# Side-chain substitutions in a minibinder against a prolyl 4-hydroxylase domain protein

The starting design was an 83-residue minibinder that laid three helices and a short terminal loop against a largely helical surface. Its target was a prolyl 4-hydroxylase alpha subunit Fe(2+) 2OG dioxygenase domain-containing protein from a marine metagenome.

Target sequence: MTVKILDNCCSPDSLDFLKLVATAADNWNLQYPIGIDETTGEEIPFEDKFLKLDIINNGIRNPYLAGLAMGLLIQIHEAGGQDLFIPEIWYCSISIKDKHRPDNIHIDHEASGPNSLANASDNFIKVMGVINSDWEEEWGGSFFHDGTSYYAKPTSFYIFDQLKPHAADEIFTDKKRLAIDFTVFRNQQSLEKVRSGWE

Starting design: TKEEIEELMAKARELKEEYMELFKEYKESGGDEEIYEEMKKVYKKFKDVMEKFFKVLRKMGDDTEEEKEDFYEFFKELWSPFN

Folding the sequences together gives this model.
């Protein structure tokens, strides 16, 4: 499928709130790891790092953000997602990207199970949006998917197939781009199959 | 139990309101660091309540189908801080 953009799913103030709550979280991870001194175990921080905050990833990782993320997803679903997915989350994270770490074109899947290369498009779809309420298109960070770049302003959300080549486009500003990324169930049948023990 | 999860939802709403008052003050102050530190304290309490909520929800398992709409309304309520 091509990318679908659902416009005006929430208010800018709701995004500002989400961003502030996310900033206070205590479980941010560096996607490219914090250097660890093997002798002392001490973390060696990197100033211009890509940070990722797991909210739901094989269980609840941040309970407060999980509640907010579920509420946001329900609101996106009501705004135009009813025919695209059910508001049930397989995976959810927030990421920080900036101009110092360009994204590579990729696809998303796990080694096995319902989110594997063979199964992911039947079971899941991606929902993603920028949560900086002031983000501007000319700052970059648009969304490349299957040969086309798209721009969804903050409060709008991309709906896309995770098994098509995709990436965040280059960022030209010193501002950090925060984005929430969901993997959600396409339908009740897929949810029930996964919950009953995937075969 | 149902009573236990309703108590946790009520507490979560109470903490959300406290957090929202601090958030409003934080925005009006232009990002006062002391207000931010108070918000982090409330956030930690809220996180603990939501952790218990999800633990109880997991124990209820398939028994949650009747309450599904109540949980969706609760999640929407948590999300929509400016209602």
């Amino acid at each position: 499928m091509t990318v679908k953009i659902l416009d005006n799913c929430c208010s800018p103030d709701s995004l500002d709130f989400l961003k502030l709550v996310a900033t206070a979280a205590d479980n941010w991870n560096l996607q490219y790891p914090i250097g660890i001194d093997e002798t002392t175990g001490e973390e060696i921080p990197f100033e211009d790092k890509f940070l990722k905050l797991d909210i739901i990833n094989n269980g609840i990782r941040n309970p407060y953000l999980a509640g907010l993320a579920m509420g946001l997803l329900i609101q996106i679903h009501e705004a135009g997602g009813q025919d695209l997915f059910i508001p049930e989350i397989w995976y959810c994270s927030i990421s920080i990207k900036d101009k110092h770490r360009p994204d590579n074109i990729h696809i998303d899947h796990e080694a096995s199970g319902p989110n594997s290369l063979a199964n992911a498009s039947d079971n899941f779809i991606k929902v993603m949006g920028v949560i900086n309420s002031d983000w501007e298109e000319e700052w970059g960070g648009s969304f490349f998917h299957d040969g086309t770049s798209y721009y969804a302003k903050p409060t709008s959300f991309y709906i896309f197939d995770q098994l098509k080549p995709h990436a965040a486009d280059e960022i030209f500003t010193d501002k950090k781009r925060l984005a929430i990324d969901f993997t959600v169930f396409r339908n009740q049948q897929s949810l029930e199959k996964v919950r009953s023990g995937w075969e | 139990t149902k009573e236990e999860i309703e108590e946790l939802m009520a507490k979560a709403r109470e903490l959300k309101e406290e957090y929202m008052e601090l958030f409003k003050e934080y925005k009006e102050s232009g990002g006062d660091e002391e207000i931010y530190e108070e918000m982090k304290k409330v956030y930690k309490k809220f996180k603990d309540v939501m952790e218990k909520f999800f633990k109880v929800l997991r124990k209820m398992g398939d028994d949650t189908e009747e309450e599904k709409e109540d949980f969706y309304e609760f999640f929407k309520e948590l999300w929509s801080p400016f209602n």

Binder helix 1 covered target Phe17 and Leu20, helix 2 ran across target Pro63 and Tyr64, and helix 3 lay over target Met70 to Gln75. All structures and binding outcomes here are predictions from modelled interfaces, not measurements. Each mutant was made from, and compared with, the best design so far, called the reference.

## The second helix and the terminal loop

The first mutant changed Tyr26 to Met and Tyr43 to Met. Tyr26 had rested on target Leu20, while Tyr43 touched target Val21, Ala24 and Tyr64 and hydrogen-bonded to Asn62. The pair left predicted binding about as it was, and the reference stood. Met26 only grazed Leu20, and Met43 kept just Val21 and Tyr64. A new salt bridge from binder Lys27 to target Asp16 may have offset these losses.

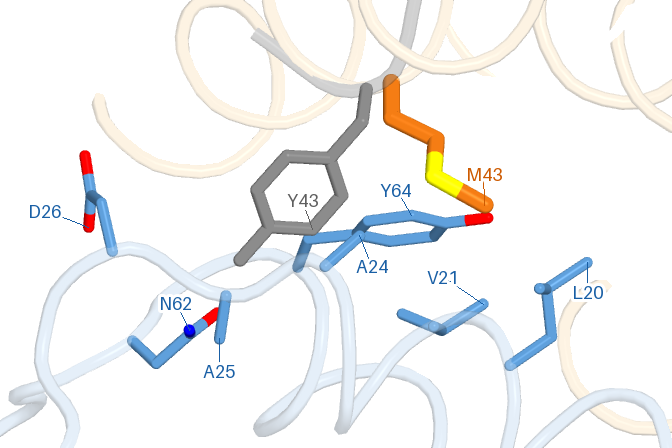
Tyr43 to Met near target Val21, Ala24, Asn62 and Tyr64, with the old side chain gray, the new one orange and target residues blue. Here and below, any dashes link polar atoms that lie close in one sampled model; the text follows the consensus of the predictions, so the two can differ.

Pro81, which lay against target Phe17, was changed to Arg. Against the reference, predicted binding was weaker, and the mutant was set aside. It could not be placed reliably on the target, so any explanation is tentative, but a long, charged side chain may suit this spot beside an aromatic ring poorly.

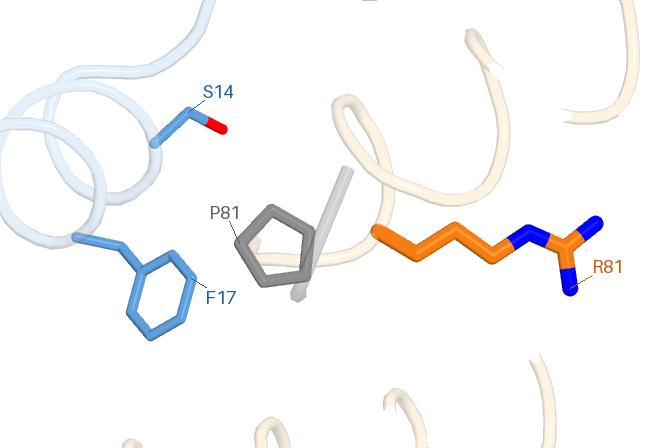
Pro81 to Arg, with target Ser14 and Phe17.

Next came Trp79 to Phe with Pro81 to Val. Trp79 had sat in a pocket formed by target Cys10, Ser14, Leu18, Leu68, Gly71, Leu72 and Gln75, hydrogen-bonding to Gln75, and Pro81 had touched Phe17. The mutant was predicted to outperform the reference by a wide margin, and replaced it.

Phe79 kept the pocket contacts except Leu68 and the hydrogen bond, while binder Ser80 gained a bond to Gln75. Val81 touched target Asp13, Ser14 and Phe17 and formed a backbone hydrogen bond to Ser14. Unlike proline, valine has a backbone NH to donate, which may have helped seat the loop. A salt bridge from binder Lys68 to target Glu88 was lost, and binder Glu73 came near the like-charged target Glu78. Neither substitution could be credited alone.

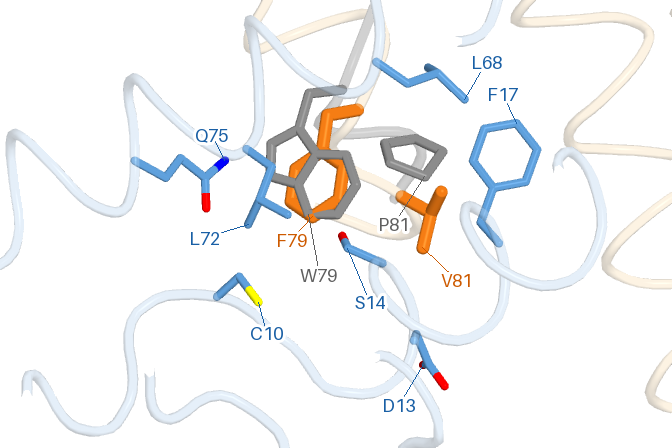
Trp79 to Phe and Pro81 to Val, with target Cys10, Asp13, Ser14, Phe17, Leu68, Leu72 and Gln75.

## The patch around target Pro63 and Tyr64

Phe54, which covered target Ile60, Pro63, Ala66 and Gly67, was changed to Leu. This mutant was predicted to bind far less strongly and was dropped. Leu54 reached only Ile60 and Pro63. Alanine and glycine leave an open stretch on a helix surface, which a broad ring probably covered better than leucine could.

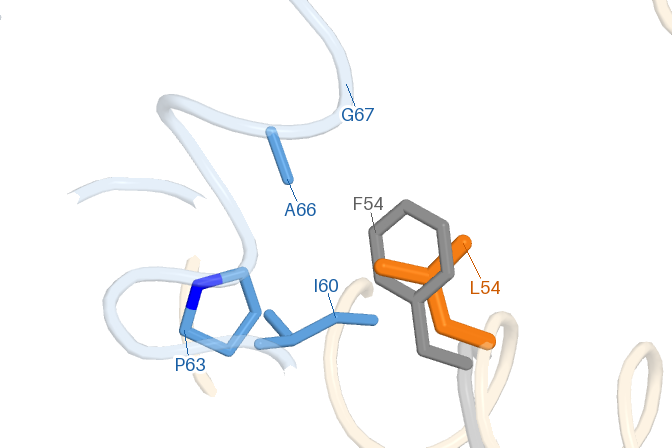
Phe54 to Leu, with target Ile60, Pro63, Ala66 and Gly67.

Tyr26 to Trp was combined with Phe46 to Tyr, at positions touching target Leu20 and Tyr64 respectively. The modelled interface was much worse than that of the reference, which was retained. Both new rings kept their partners, but binder Tyr36 and Met39 lost Leu20, and binder Phe23 lost target Asp16. Extra bulk at either site may have displaced these neighbours.

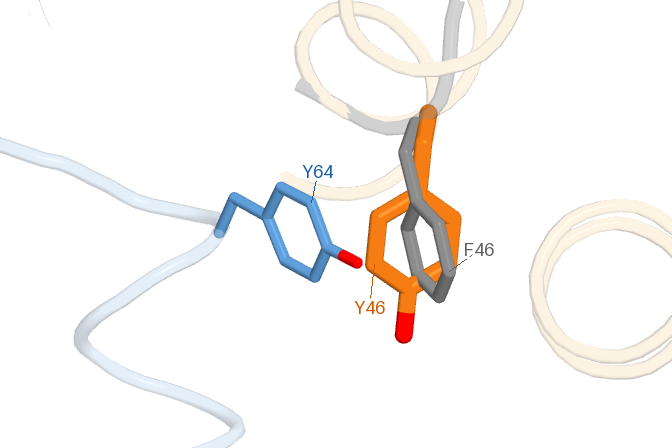
Phe46 to Tyr, with target Tyr64.

## The third helix and its pocket

Phe75, lying on target Gly67, Met70 and Ile74, was changed to Tyr. The result was about the same predicted binding, so Phe stayed. Tyr75 held Met70 and Ile74 but not Gly67, suggesting that the ring still did its work with a hydroxyl attached.

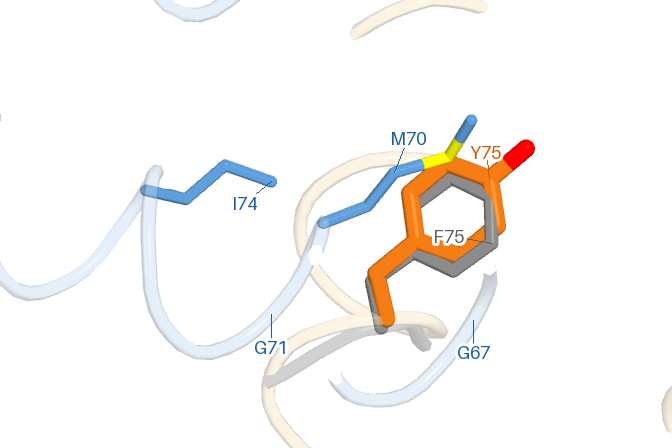
Phe75 to Tyr, with target Gly67, Met70, Gly71 and Ile74.

Tyr72 to Ile was paired with Phe79 to Leu. Tyr72 had contacted target Ile74 and Pro87, and Phe79 had occupied the pocket. The pair sharply weakened predicted binding and was discarded. No dependable bound structure emerged. Both replacements were hydrophobic, so size or shape probably mattered at one site or both.

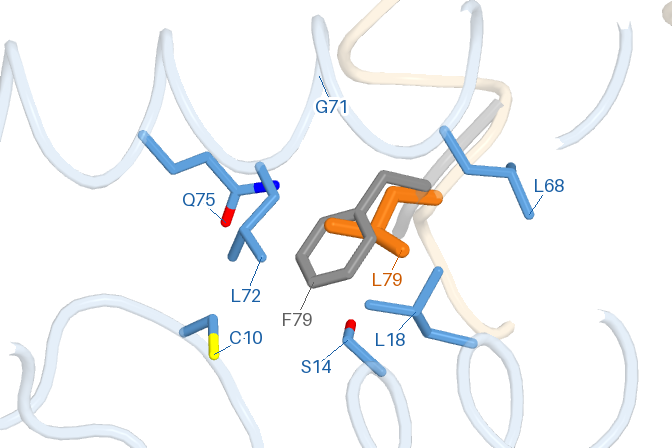
Phe79 to Leu, with target Cys10, Ser14, Leu18, Gly71, Leu72 and Gln75.

Another mutant carried Lys76 to Ala and Phe82 to Leu. Lys76 had lain along target Ile74 and Gln75 and formed a salt bridge with Glu78, while Phe82 touched target Asp13. Relative to the reference, expected binding was much weaker, and neither substitution was kept. Ala76 merely brushed target Gly71 and Gln75, and Leu82 found no stable partner. Losing lysine's charge and long chain was a plausible cause, though the two effects were not separated.

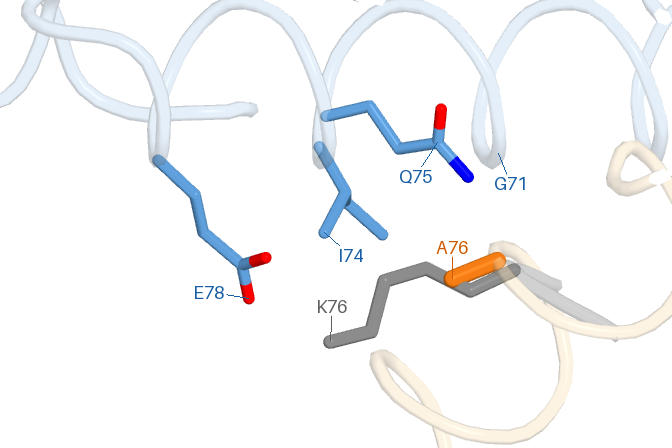
Lys76 to Ala, with target Gly71, Ile74, Gln75 and Glu78.

Phe23 to Trp was tried with Phe79 to Tyr. Phe23 had covered target Asp16, Phe17 and Leu20, and Phe79 had filled the pocket. The reference remained by far the better predicted binder. Tyr79 hydrogen-bonded to target Ser14 and touched Leu68 but lost Cys10 and Leu18. Trp23 made no lasting contact, and binder Tyr19, Tyr26 and Lys27 each lost a partner. The larger ring may have unseated helix 1, or the hydroxyl may have suited the pocket poorly.

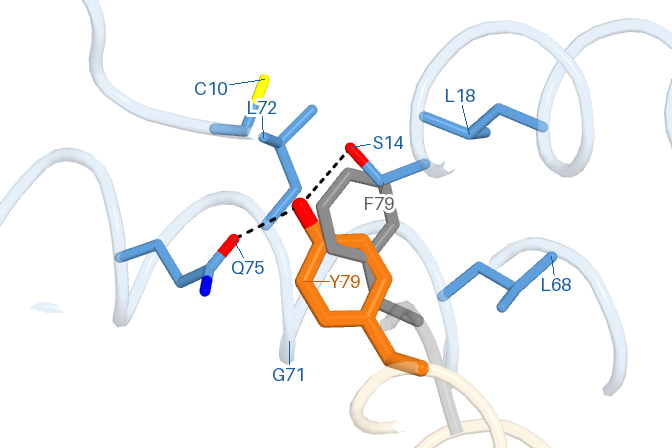
Phe79 to Tyr, with target Cys10, Ser14, Leu18, Gly71, Leu72 and Gln75.

## Around target Phe17 and Gln75

Tyr19 to Leu was combined with Ser80 to Asn. Tyr19 had touched target Phe17, Val21 and Tyr64, and Ser80 had hydrogen-bonded to target Gln75. This mutant was predicted to bind more strongly and became the reference. Leu19 touched only Phe17, and Asn80 kept the bond to Gln75, so the contacts did not explain the gain.

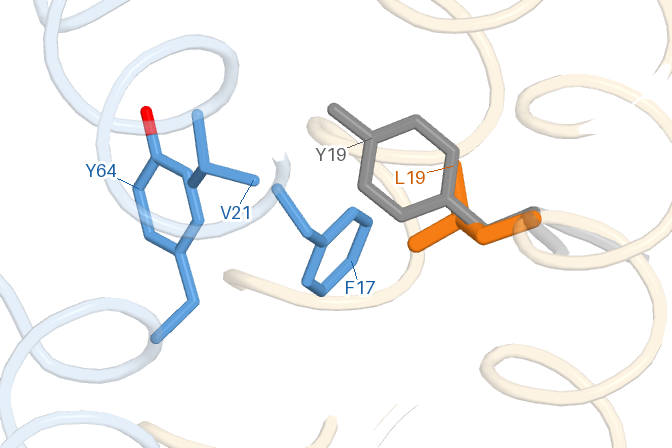
Tyr19 to Leu, with target Phe17, Val21 and Tyr64.

Val81 to Thr came with Phe82 to Gln. Val81 had contacted target Asp13, Ser14 and Phe17, and Phe82 had touched Asp13. The modelled interface was about equal to that of the reference, which stayed. Thr81, shaped much like valine, preserved the packing and backbone bond and added hydrogen bonds to Asp13 and Ser14. Gln82 had no persistent contact, binder Lys16 lost Phe17, and binder Lys27 lost its salt bridge to target Asp16. Gains and losses may have cancelled.

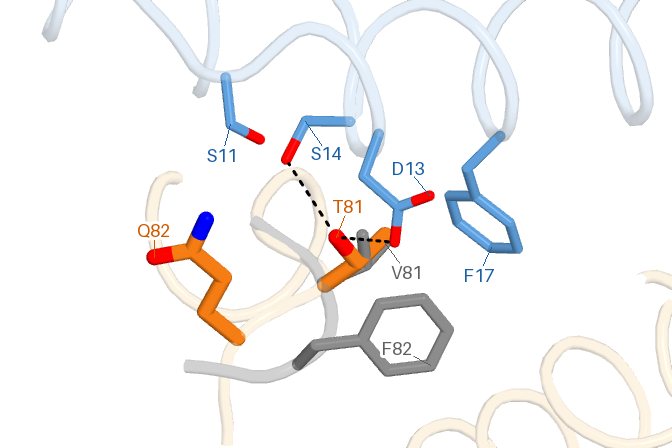
Val81 to Thr and Phe82 to Gln, with target Ser11, Asp13, Ser14 and Phe17.

## The third helix and neighbouring aromatic sites

Tyr72 to Asn and Phe79 to Asn replaced the rings on target Ile74 and Pro87 and in the pocket. The outcome was far poorer predicted binding, and the mutant was rejected. Its position on the target was uncertain. Small polar amides were probably poor substitutes for rings on these largely nonpolar surfaces.

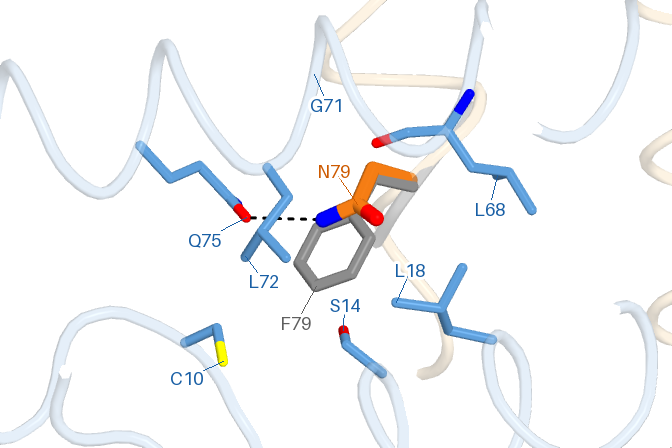
Phe79 to Asn, with target Cys10, Ser14, Leu18, Gly71, Leu72 and Gln75.

Phe75, still on target Gly67, Met70 and Ile74, was changed to Arg. This greatly weakened predicted binding, so Phe remained. No convincing complex was obtained. Since tyrosine had been tolerated, the site apparently accepted a hydroxyl on a ring but not a flexible, charged chain.

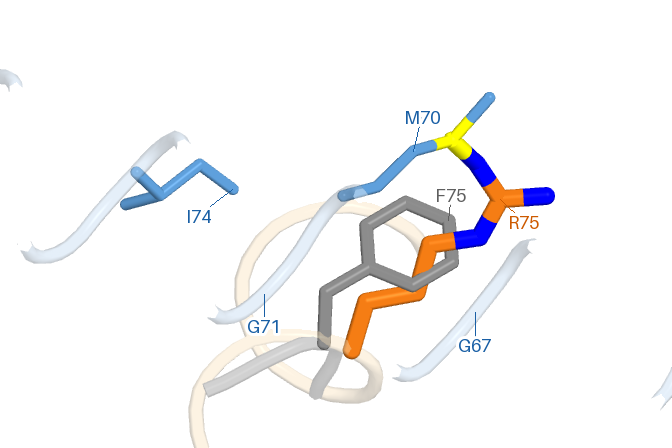
Phe75 to Arg, with target Gly67, Met70, Gly71 and Ile74.

Phe79 to Val and Val81 to Asp altered the pocket residue and the contact with target Asp13, Ser14 and Phe17. Compared with the reference, modelled binding was far weaker, and both were abandoned. Val79 made a backbone hydrogen bond to Ser14 but packed only against target Leu68 and Gly71. Asp81 touched only Asp13, bringing two negative charges together. An underfilled pocket and repulsion could each have contributed.

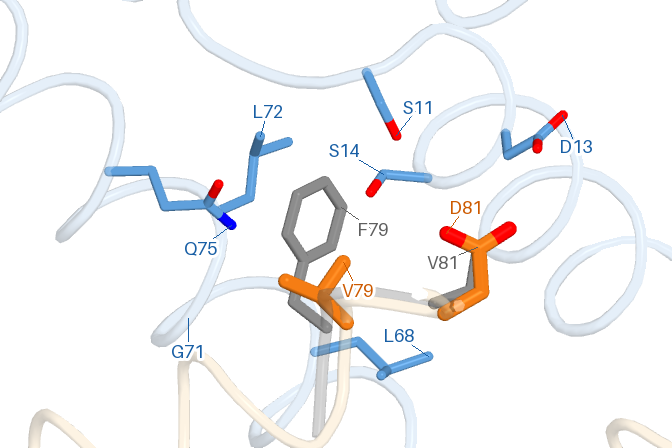
Phe79 to Val and Val81 to Asp, with target Asp13, Ser14, Leu68 and Gly71.

Tyr36 to Trp was paired with Phe79 to Tyr. Tyr36 had rested on target Leu20 and hydrogen-bonded to target Thr23, while Phe79 occupied the pocket. The reference was predicted to bind much better and was kept. Trp36 touched Leu20 and target Ala24 but lost the hydrogen bond, and binder Lys40 lost Ala24. Tyr79 retained all the pocket contacts. Burying its hydroxyl may have been costly, but Tyr79 was never tested without an accompanying tryptophan substitution.

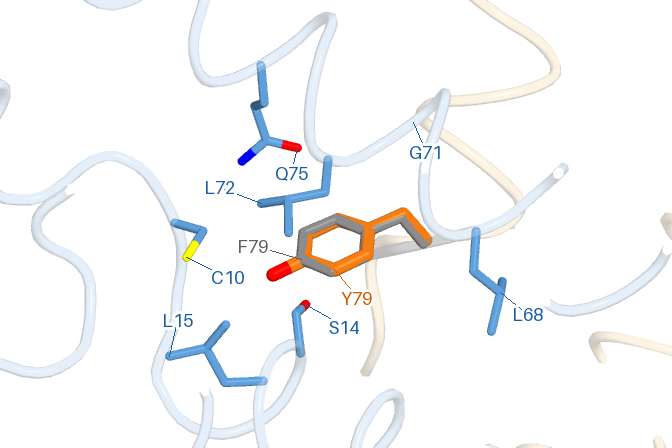
Phe79 to Tyr, with target Cys10, Ser14, Gly71, Leu72 and Gln75.

Tyr43, which in this reference touched target Val21, Ala24 and Tyr64, was changed to Phe. The mutant was expected to bind more strongly and became the reference. Phe43 kept those partners and added target Phe17 and Leu20. Binder Tyr36 gained a hydrogen bond to the Leu20 backbone, and binder Met39 shifted from Leu20 to Phe17, although binder Lys16 and Lys27 lost contacts. Removing the hydroxyl probably let the ring settle further into this nonpolar patch, which the earlier methionine had covered less fully.

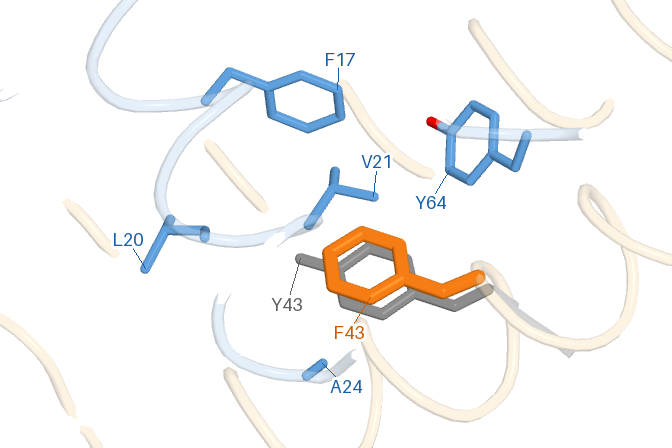
Tyr43 to Phe, with target Phe17, Leu20, Val21, Ala24 and Tyr64.

## What the target favors

The best design carried Tyr19 to Leu, Tyr43 to Phe, Trp79 to Phe, Ser80 to Asn and Pro81 to Val. Its interface was confidently modelled, and its predicted binding was far better than that of the starting design.

Final design: TKEEIEELMAKARELKEELMELFKEYKESGGDEEIYEEMKKVFKKFKDVMEKFFKVLRKMGDDTEEEKEDFYEFFKELFNVFN

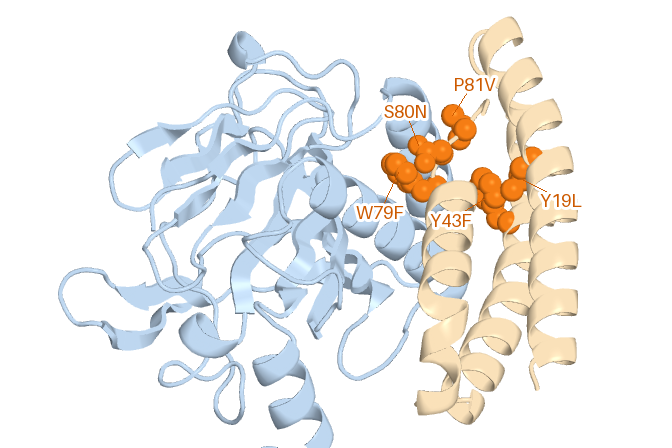
The final complex, with the target pale blue, the binder pale orange and side chains that differ from the start as orange spheres.

The predictions favored aromatic rings on the target's nonpolar patches. Single substitutions supported Phe at binder position 43 between target Phe17 and Tyr64, Phe at 54 beside target Pro63, and Phe or Tyr at 75 on target Met70 and Ile74. Paired substitutions suggested, less directly, Phe79 in the pocket by target Leu18 and Leu72, Tyr72 on target Ile74 and Pro87, and Lys76 opposite target Glu78. They also favored a compact, uncharged Val or Thr at binder position 81, bonded through its backbone to target Ser14. Leu19 and Asn80 were favored as a pair.

The predictions argued against Leu at binder position 54 and Arg at 75 or 81. With the caveat that they came in pairs, other substitutions to avoid were Asp at 81, nonaromatic residues at 72 and 79, Tyr at 79, and Trp at 23, 26 or 36 around target Leu20.